The target is a bacterial DUF4365 domain-containing protein, and the sequence used may represent a single domain of it: MTFRPKYETFEDLSKETIAIKKFISSFGEPVDFAKLPIQYKMDFCLIDNKTIKTFVEVKCRTNEKIAFSTYIISMSKVVVARSYSDFGVNCILLVQWTDQMGWVDLSSKEWDAKIGGRKDRGDWQDIEPVVHIPISEFNTVGEA

The binder is a nanobody (VHH) that starts from this sequence: EVQLVESGGGLVQAGGSLRLSCVASGIDSDNRYAAWYRQPPGNERDWVATIEPRRIPYADSVKGRFTVSRDNAKNTLYLQMNSLEPEDTATYYCWDMSFEIWGQGTLVTVSS

Computed backbone of the complex, before any changes:
């Protein structure tokens, strides 16, 4: 009998809630959060003194941070983040690796788009532009 | 469909060698980001090594004994394991970053 890794499921949504709570607790001040409607294309908003200035996308990985030199994310997510930044809302990517948590502001610099996604035999419909975010760009969470 | 299949596991005596393979289907392997992991019996899955376009980092416990390589024409990653120790006994898995998928695993048993 072989062990299979656990796929993303309803439990991944619970992991996201745990991650955002850890992130907020590191602020040292009370900040609330709420789940965003699916059409916003971001997971959560942060609520500080009745205002919303930040959206957060949460990703939970099954690898250690240092296992790879880069984090790969869909270019469409970065475009959405920049659109919100133009509106005055910062967009944070929060990653929970198996050994640590880190974040990066998706709108804070220009990222190069690269070819990504997957390709079925002879079918290019699954090609998706991606952005490679160097691991060194992430700020560590939880060092208080 | 996107799929990873490991093979090459088996029983080997301490000091021996094995070569594991991970064949990918439905994935274009150019500029691939992938990794080898292992799960010892009764324990959590541990990172072993990563292959990236420009670097191949290894876990400290396997440096100098294990080597990762690839054959892009066959869409295959390899893990050459030398100087095997009983502590290397585990089910070995490959993982692909772009699709976030695991293979089914191949069992390696190292006897004293």
């Amino acid at each position: 009998m072989t062990f299979r890794p656990k796929y993303e499921t309803f439990e991944d949504l619970s992991k996201e809630t745990i991650a955002i709570k850890k992130f907020i607790s590191s602020f040292g001040e009370p900040v609330d959060f709420a789940k965003l409607p699916i059409q916003y294309k971001m997971d959560f908003c942060l609520i500080d003194n009745k205002t919303i200035k930040t959206f957060v996308e949460v990703k939970c990985r099954t690898n250690e941070k240092i296992a790879f030199s880069t984090y790969i994310i869909s270019m469409s997510k970065v475009v959405v983040a920049r659109s919100y930044s133009d509106f005055g809302v910062n967009c944070i990517l929060l990653v929970q690796w198996t050994d640590q948590m880190g974040w990066v502001d998706l709108s804070s610099k220009e990222w190069d788009a690269k070819i990504g996604g997957r390709k079925d035999r002879g079918d290019w419909q699954d090609i998706e532009p991606v952005v490679h975010i160097p691991i060194s760009e992430f700020n560590t969470v939880g060092e208080a | 469909e996107v799929q990873l299949v490991e093979s090459g596991g088996g029983l080997v005596q301490a000091g021996g060698s094995l070569r594991l393979s991970c064949v990918a289907s439905g994935i274009d392997s150019d500029n691939r980001y992938a990794a080898w992991y292992r799960q010892p019996p009764g324990n959590e899955r541990d990172w072993v090594a990563t292959i990236e376009p420009r670097r191949i980092p290894y876990a400290d416990s396997v440096k100098g004994r294990f080597t990762v390589s690839r054959d892009n024409a066959k869409n295959t990653l390899y893990l050459q394991m030398n100087s095997l120790e009983p502590e290397d006994t585990a089910t070995y898995y490959c993982w692909d970053m772009s699709f976030e998928i695991w293979g089914q695993g191949t069992l390696v048993t190292v006897s004293s």

The site on the target combines a hydrophobic patch around Phe68 and Ile72, a polar stretch from Arg61 to Glu64, and a loop from Gly116 to Asp120. Residues are numbered sequentially along each chain, not by an antibody scheme. Every structure and effect described here comes from computational prediction rather than measurement. Edits are always to the binder, each trial starting from the best design so far, called the working design.

## Trial 1: Glu52 and Ser98

The edits are Glu52 to Asp and Ser98 to Glu. In CDR2, Glu52 hydrogen-bonds to target Ser69 and rests on Phe68; in CDR3, Ser98 grazes target Ile72. After these edits, the binder is predicted to lose affinity. No reliable binding geometry emerges, though the shorter Asp may struggle to reach Ser69.

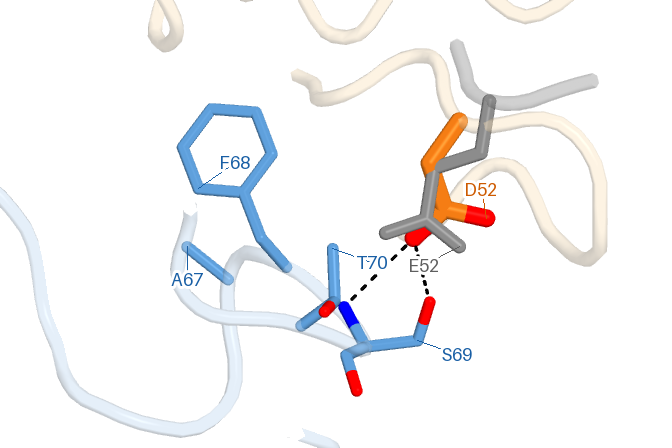
Glu52 to Asp near target Phe68 and Ser69, with the old side chain gray, the new one orange and target residues blue. Throughout, dashed lines are the polar contacts of just the one model drawn; only those that persist from model to model count as bonds in the text.

## Trial 2: Arg54

Arg54 to Tyr alters a CDR2 residue with no stable target contact. The prediction is that this is probably a worse binder. Its placement is uncertain, and the contacts do not explain the loss.

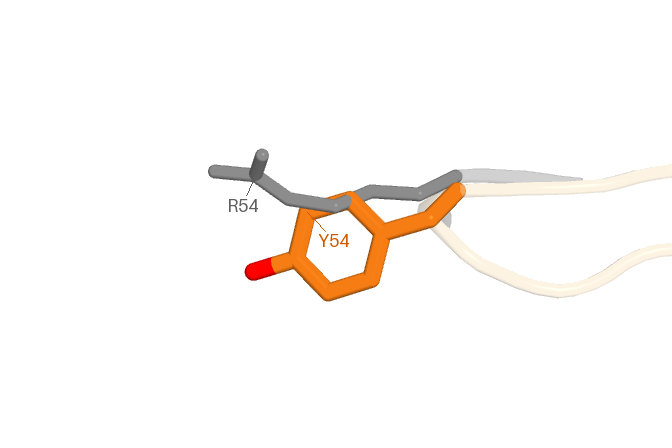
Arg54 to Tyr, overlaid on the earlier pose, with no target residue near enough to draw.

## Trial 3: Arg55, Met97 and Phe99

This trial combines Arg55 to Lys, Met97 to Glu and Phe99 to Leu. Arg55 brushes target Ile66 and Ser69, Met97 lies against target Phe68 and Ile72, and Phe99 against target Gly117 and Arg118. The computed verdict is an impaired binder. Lost hydrophobic packing could contribute, but the complex is unresolved and no edit is isolated.

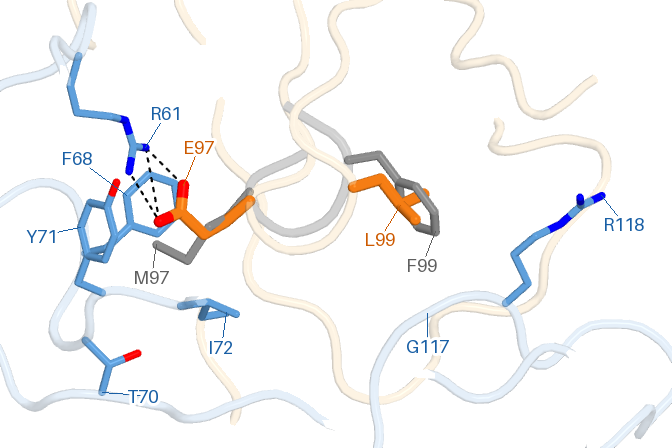
Met97 to Glu and Phe99 to Leu, with target Phe68, Ile72, Gly117 and Arg118.

## Trial 4: Glu52, Arg55 and Met97

Glu52 to Asp, Arg55 to Lys and Met97 to Glu change two neighbors of target Ser69 and a contact with target Phe68 and Ile72. The binder is expected to show a loss in affinity. Without a dependable structure, the cause cannot be assigned, and the starting sequence remains the working design.

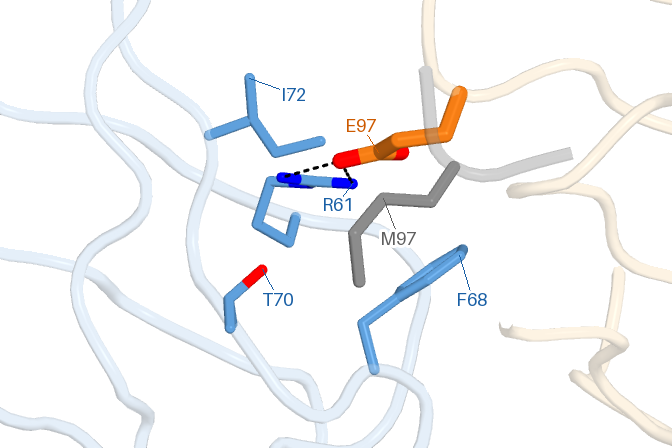
Met97 to Glu beside target Arg61, Phe68 and Ile72.

## Trial 5: Tyr33, Trp95 and Ser98

The edits are Tyr33 to Met, Trp95 to Phe and Ser98 to Gln. Tyr33 in CDR1 contacts target Phe68, Thr70, Ile72 and His132. In CDR3, Trp95 meets target Asn63 and Phe68, while Ser98 scarcely reaches target Ile72. As modelled, this is probably a better binder, and all three edits are carried forward.

Met33 keeps Phe68 and Ile72, and Phe95 keeps both its partners. Gln98 packs against target Ile72 and Gly116 and hydrogen-bonds to the Gly117 backbone, while the binder's Met97 backbone gains a bond to target Arg61. The longer reach at 98 plausibly helps, although it is not tested alone.

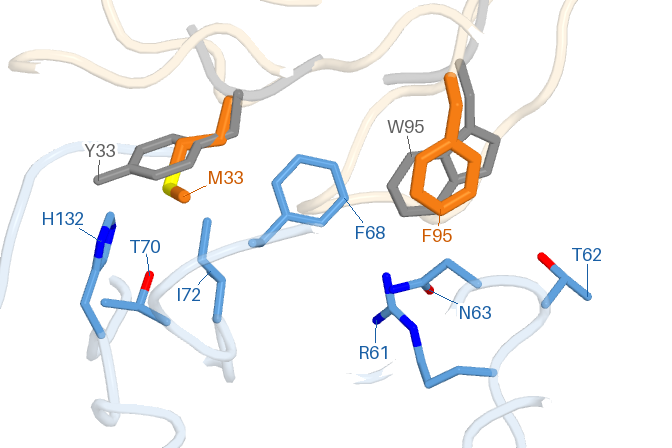
Tyr33 to Met and Trp95 to Phe, with target Asn63, Phe68, Ile72 and His132.

## Trial 6: Asp28, Arg55 and Glu100

This trial makes Asp28 to Thr, Arg55 to Val and Glu100 to Ser. Asp28 in CDR1 contacts target Lys119, and Arg55 skims target Ser69. Glu100 in CDR3 forms a salt bridge with target Arg61 and hydrogen-bonds to Thr62. The predicted verdict is a severely impaired binder. It cannot be placed reliably, but a short, neutral Ser would forfeit the salt bridge, a likely contributor.

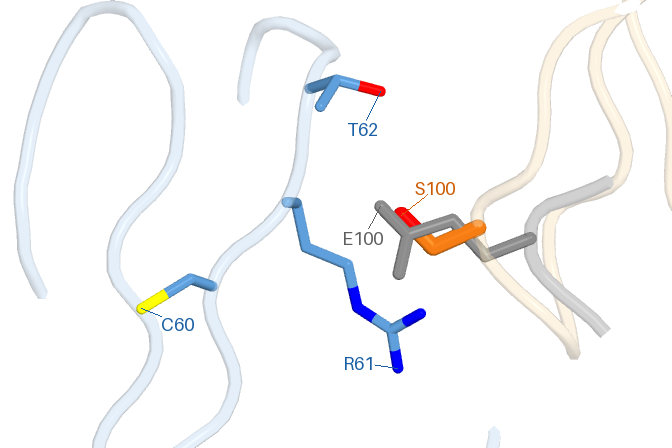
Glu100 to Ser beside target Arg61 and Thr62.

## Trial 7: Met97

Met97 to Glu now comes alone. The methionine touches target Arg61, Phe68, Tyr71 and Ile72. After this edit, the binder shows a predicted gain in affinity, and Glu97 joins the working design.

Glu97 retains the contacts with Phe68 and Ile72 and the backbone bond to Arg61, and adds a salt bridge to that arginine. Its methylenes apparently serve the hydrophobic patch while its carboxylate suits the basic rim. The losses in trials 3 and 4 may therefore reflect the accompanying edits or the earlier background.

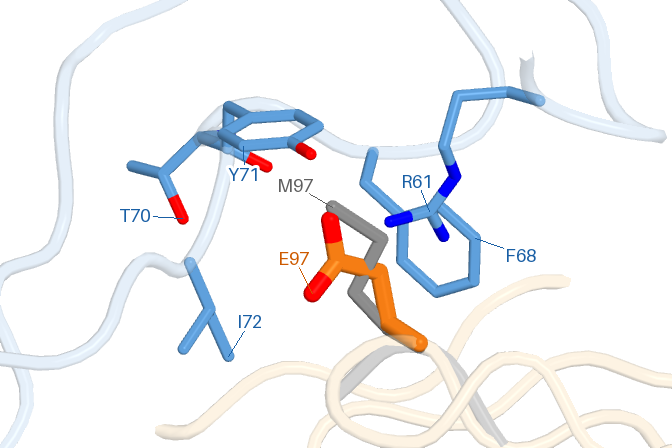
Met97 to Glu among target Arg61, Phe68, Tyr71 and Ile72.

## Trial 8: Asp28 and Arg32

Asp28 to Glu and Arg32 to Tyr both fall in CDR1. Asp28 now forms a salt bridge with target Lys119, whereas Arg32 has no persistent partner on the target. The result is probably a much worse binder, by prediction. No trustworthy arrangement is found, and the earlier contacts do not explain so large a loss.

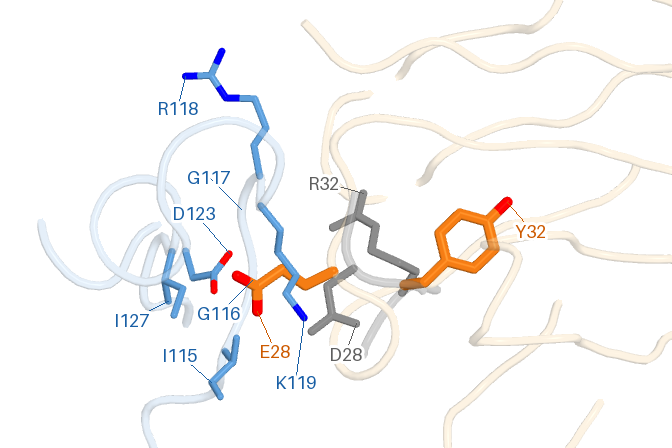
Asp28 to Glu and Arg32 to Tyr, overlaid on the earlier pose near target Arg118 and Lys119.

## Trial 9: Asp28 and Glu100

Asp28 to Trp and Glu100 to Trp replace the acids paired with target Lys119 and Arg61, respectively. The computed verdict is a greatly impaired binder. The new contacts are uncertain, but bulky, neutral rings can form neither salt bridge and may crowd these polar surfaces.

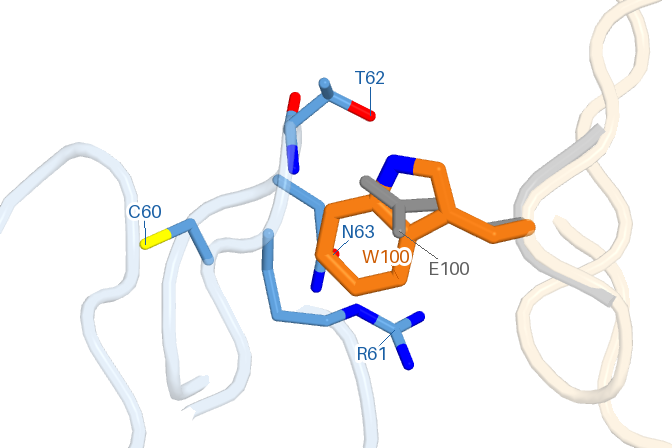
Glu100 to Trp, overlaid on the earlier pose near target Arg61 and Thr62.

## Trial 10: Glu52

Glu52 to Lys reverses the charge of a residue that hydrogen-bonds to the backbone and side chain of target Ser69. A large loss in affinity is predicted. The variant has no well-defined placement, perhaps because the lysine side chain cannot accept hydrogen bonds as a carboxylate does.

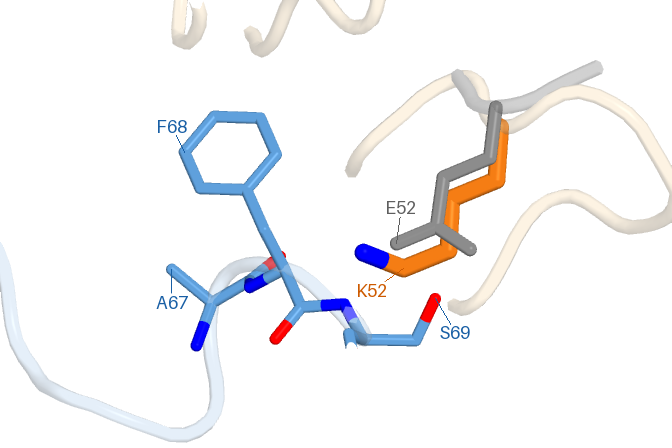
Glu52 to Lys, overlaid on the earlier pose near target Phe68 and Ser69.

## Trial 11: Met33

Met33 to Tyr restores the original residue where methionine contacts target Phe68 and Ile72. The prediction points to a better binder, and the edit is kept. Tyr33 holds both contacts and regains target His132, although the binder's Glu97 loses its salt bridge. The ring probably covers this patch more fully, suggesting that trial 5 gained despite Met33.

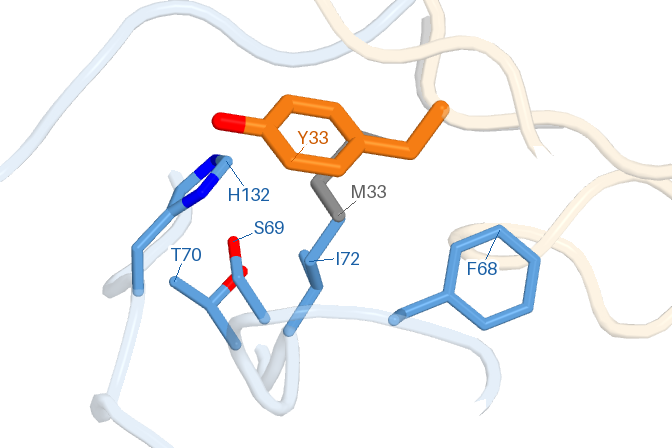
Met33 to Tyr against target Phe68, Ile72 and His132.

## Trial 12: Ile56 and Gln98

The edits are Ile56 to Thr and Gln98 to Glu. Ile56 in CDR2 makes no lasting target contact, and Gln98 by now touches only target Ile72. The modelled verdict is an improved binder, and both edits are carried forward.

Thr56 remains unengaged, while Glu98 contacts target Ile72 and Gly116 and recovers the bond to the Gly117 backbone. Glycine leaves its backbone accessible to polar groups, making Glu98 the likelier contributor, though the edits are not separated.

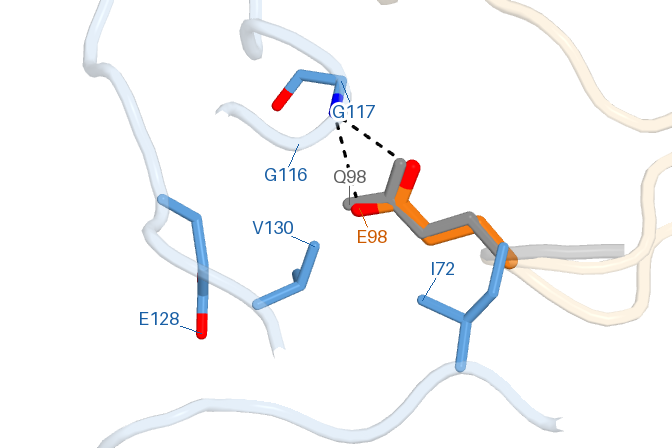
Gln98 to Glu beside target Ile72, Gly116 and Gly117.

## Trial 13: Asp28

Asp28 to Ser changes a residue whose backbone now hydrogen-bonds to that of target Arg118. Predicted affinity is about level with the working design, which keeps Asp28. Ser28 preserves the bond, presumably because it needs no particular side chain, and the binder's Ile27 gains contact with target Lys119.

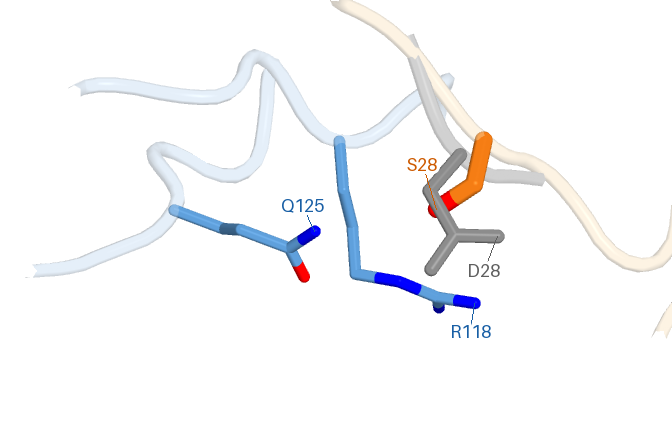
Asp28 to Ser near target Arg118 and Gln125.

## Trial 14: Glu100

Glu100 to Arg replaces the partner of target Arg61 and Thr62. As computed, this is probably a far worse binder. Arg100 hydrogen-bonds to target Tyr71 and the Ile72 backbone, but gives up the original bonds and sits near the positive Lys59 and Arg61 of the target. Repulsion and lost bonds likely outweigh the additions, including a restored salt bridge from the binder's Glu97.

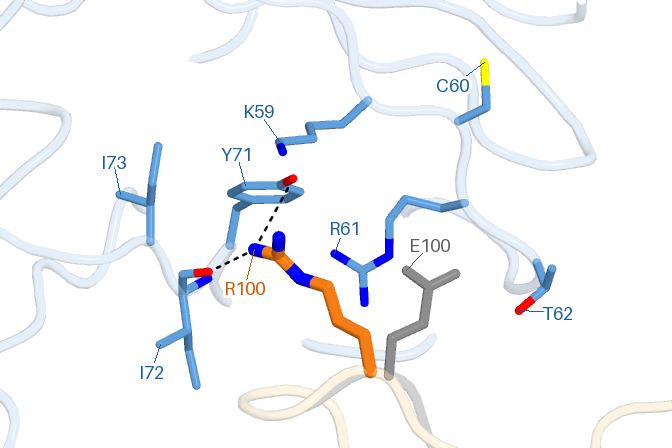
Glu100 to Arg among target Lys59, Arg61, Thr62 and Tyr71.

## Trial 15: Ile27, Tyr33 and Ala34

CDR1 receives Ile27 to Asn, Tyr33 to His and Ala34 to Leu. Ile27 and Ala34 lightly touch target Arg118 and Phe68, respectively, while Tyr33 covers its patch and now hydrogen-bonds to target His132. The predicted verdict is an impaired binder.

Asn27 bonds to the backbone of target Lys119 and Asp120, and the binder's Asp28 trades its backbone bond for a salt bridge with Lys119. Leu34 adds little contact. The smaller His33 misses His132, which may contribute to the loss.

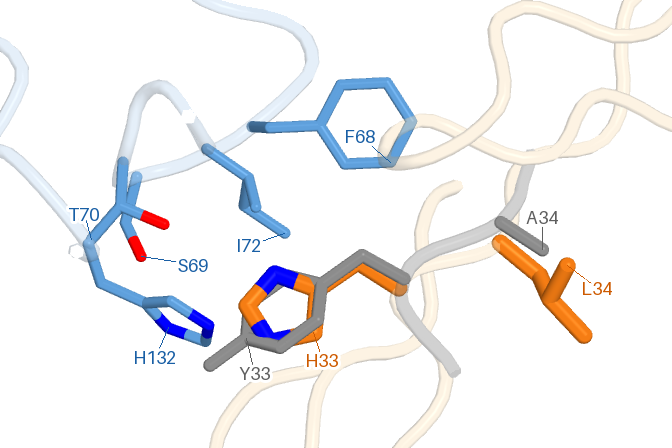
Tyr33 to His and Ala34 to Leu, with target Phe68, Ile72 and His132.

## Trial 16: Asp28 and Phe95

Asp28 to Thr and Phe95 to Leu alter the backbone partner of target Arg118 and the ring against target Asn63 and Phe68. Affinity is expected to stay about the same, and neither edit is kept. Thr28 only grazes target Lys119, while Leu95 preserves both contacts, suggesting that aromaticity is dispensable at 95.

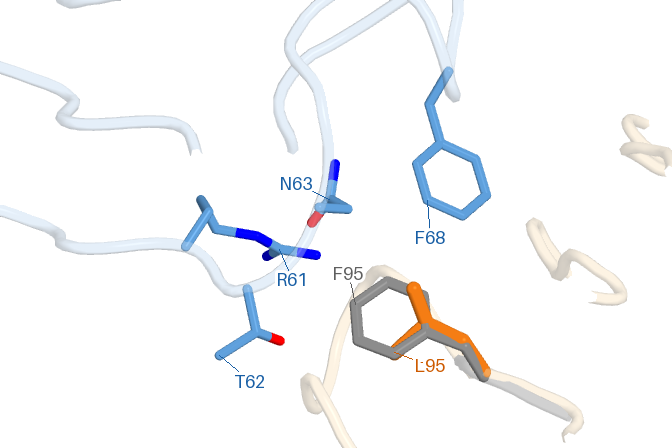
Phe95 to Leu beside target Asn63 and Phe68.

## Trial 17: Tyr33

Tyr33 to Arg replaces the ring spanning target Phe68, Ile72 and His132. The prediction indicates a much worse binder. Arg33 still meets Phe68 and Ile72 but loses His132, and the binder's Asp28 loses its backbone bond. A charge on this hydrophobic surface is probably costly.

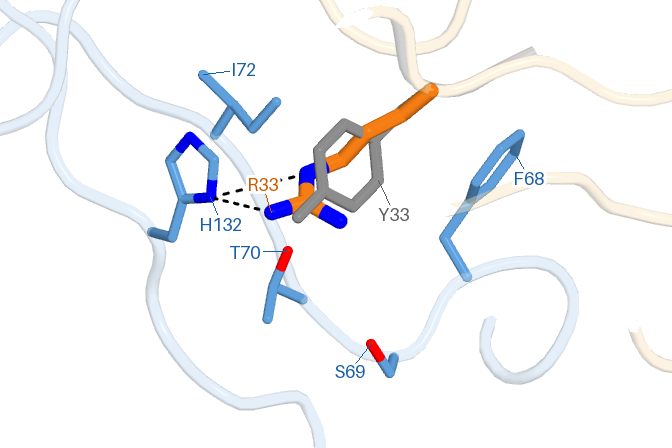
Tyr33 to Arg near target Phe68, Ile72 and His132.

## Trial 18: Glu52 and Glu97

Glu52 to Asp and Glu97 to Asp shorten the acid bonded to target Ser69 and the one lying on target Phe68 and Ile72. The computed verdict is a strongly impaired binder. Asp52 loses its hydrogen bonds, and Asp97 forms a salt bridge with target Arg61 but leaves Ile72. Since charge is conserved, reach appears to matter at one or both positions.

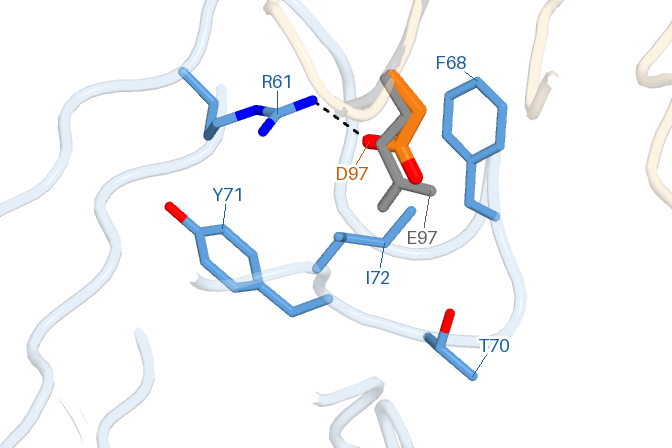
Glu97 to Asp beside target Arg61, Phe68 and Ile72.

## What the predictions favor

The best design is that of trial 12, predicted to bind far better than the start. It carries Ile56 to Thr, Trp95 to Phe, Met97 to Glu and Ser98 to Glu: EVQLVESGGGLVQAGGSLRLSCVASGIDSDNRYAAWYRQPPGNERDWVATIEPRRTPYADSVKGRFTVSRDNAKNTLYLQMNSLEPEDTATYYCFDEEFEIWGQGTLVTVSS

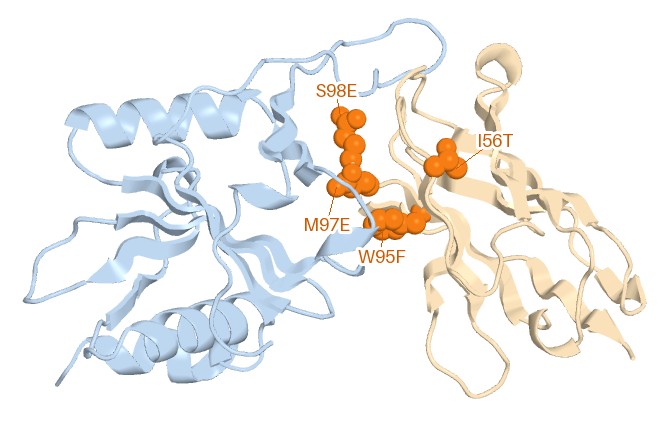
The final complex, with the target pale blue, the binder pale orange and side chains that differ from the start as orange spheres.

The predictions favor a binder that covers target Phe68 and Ile72 with Tyr33, which also reaches target His132, and with the aliphatic stem of Glu97. A hydrophobic residue at 95, Phe or apparently Leu, adds to the packing on Phe68. Around this center they favor long acidic side chains: Glu52 for target Ser69, Glu98 for the target's Gly117 backbone, and Glu100 for target Arg61 and Thr62. Binder position 28 tolerates small polar residues.

They disfavor positive charge at binder positions 33, 52 and 100, and shortening the acids at 52 and 97 together. Even a residue without stable contacts, such as the binder's Arg54, cannot be assumed free to change.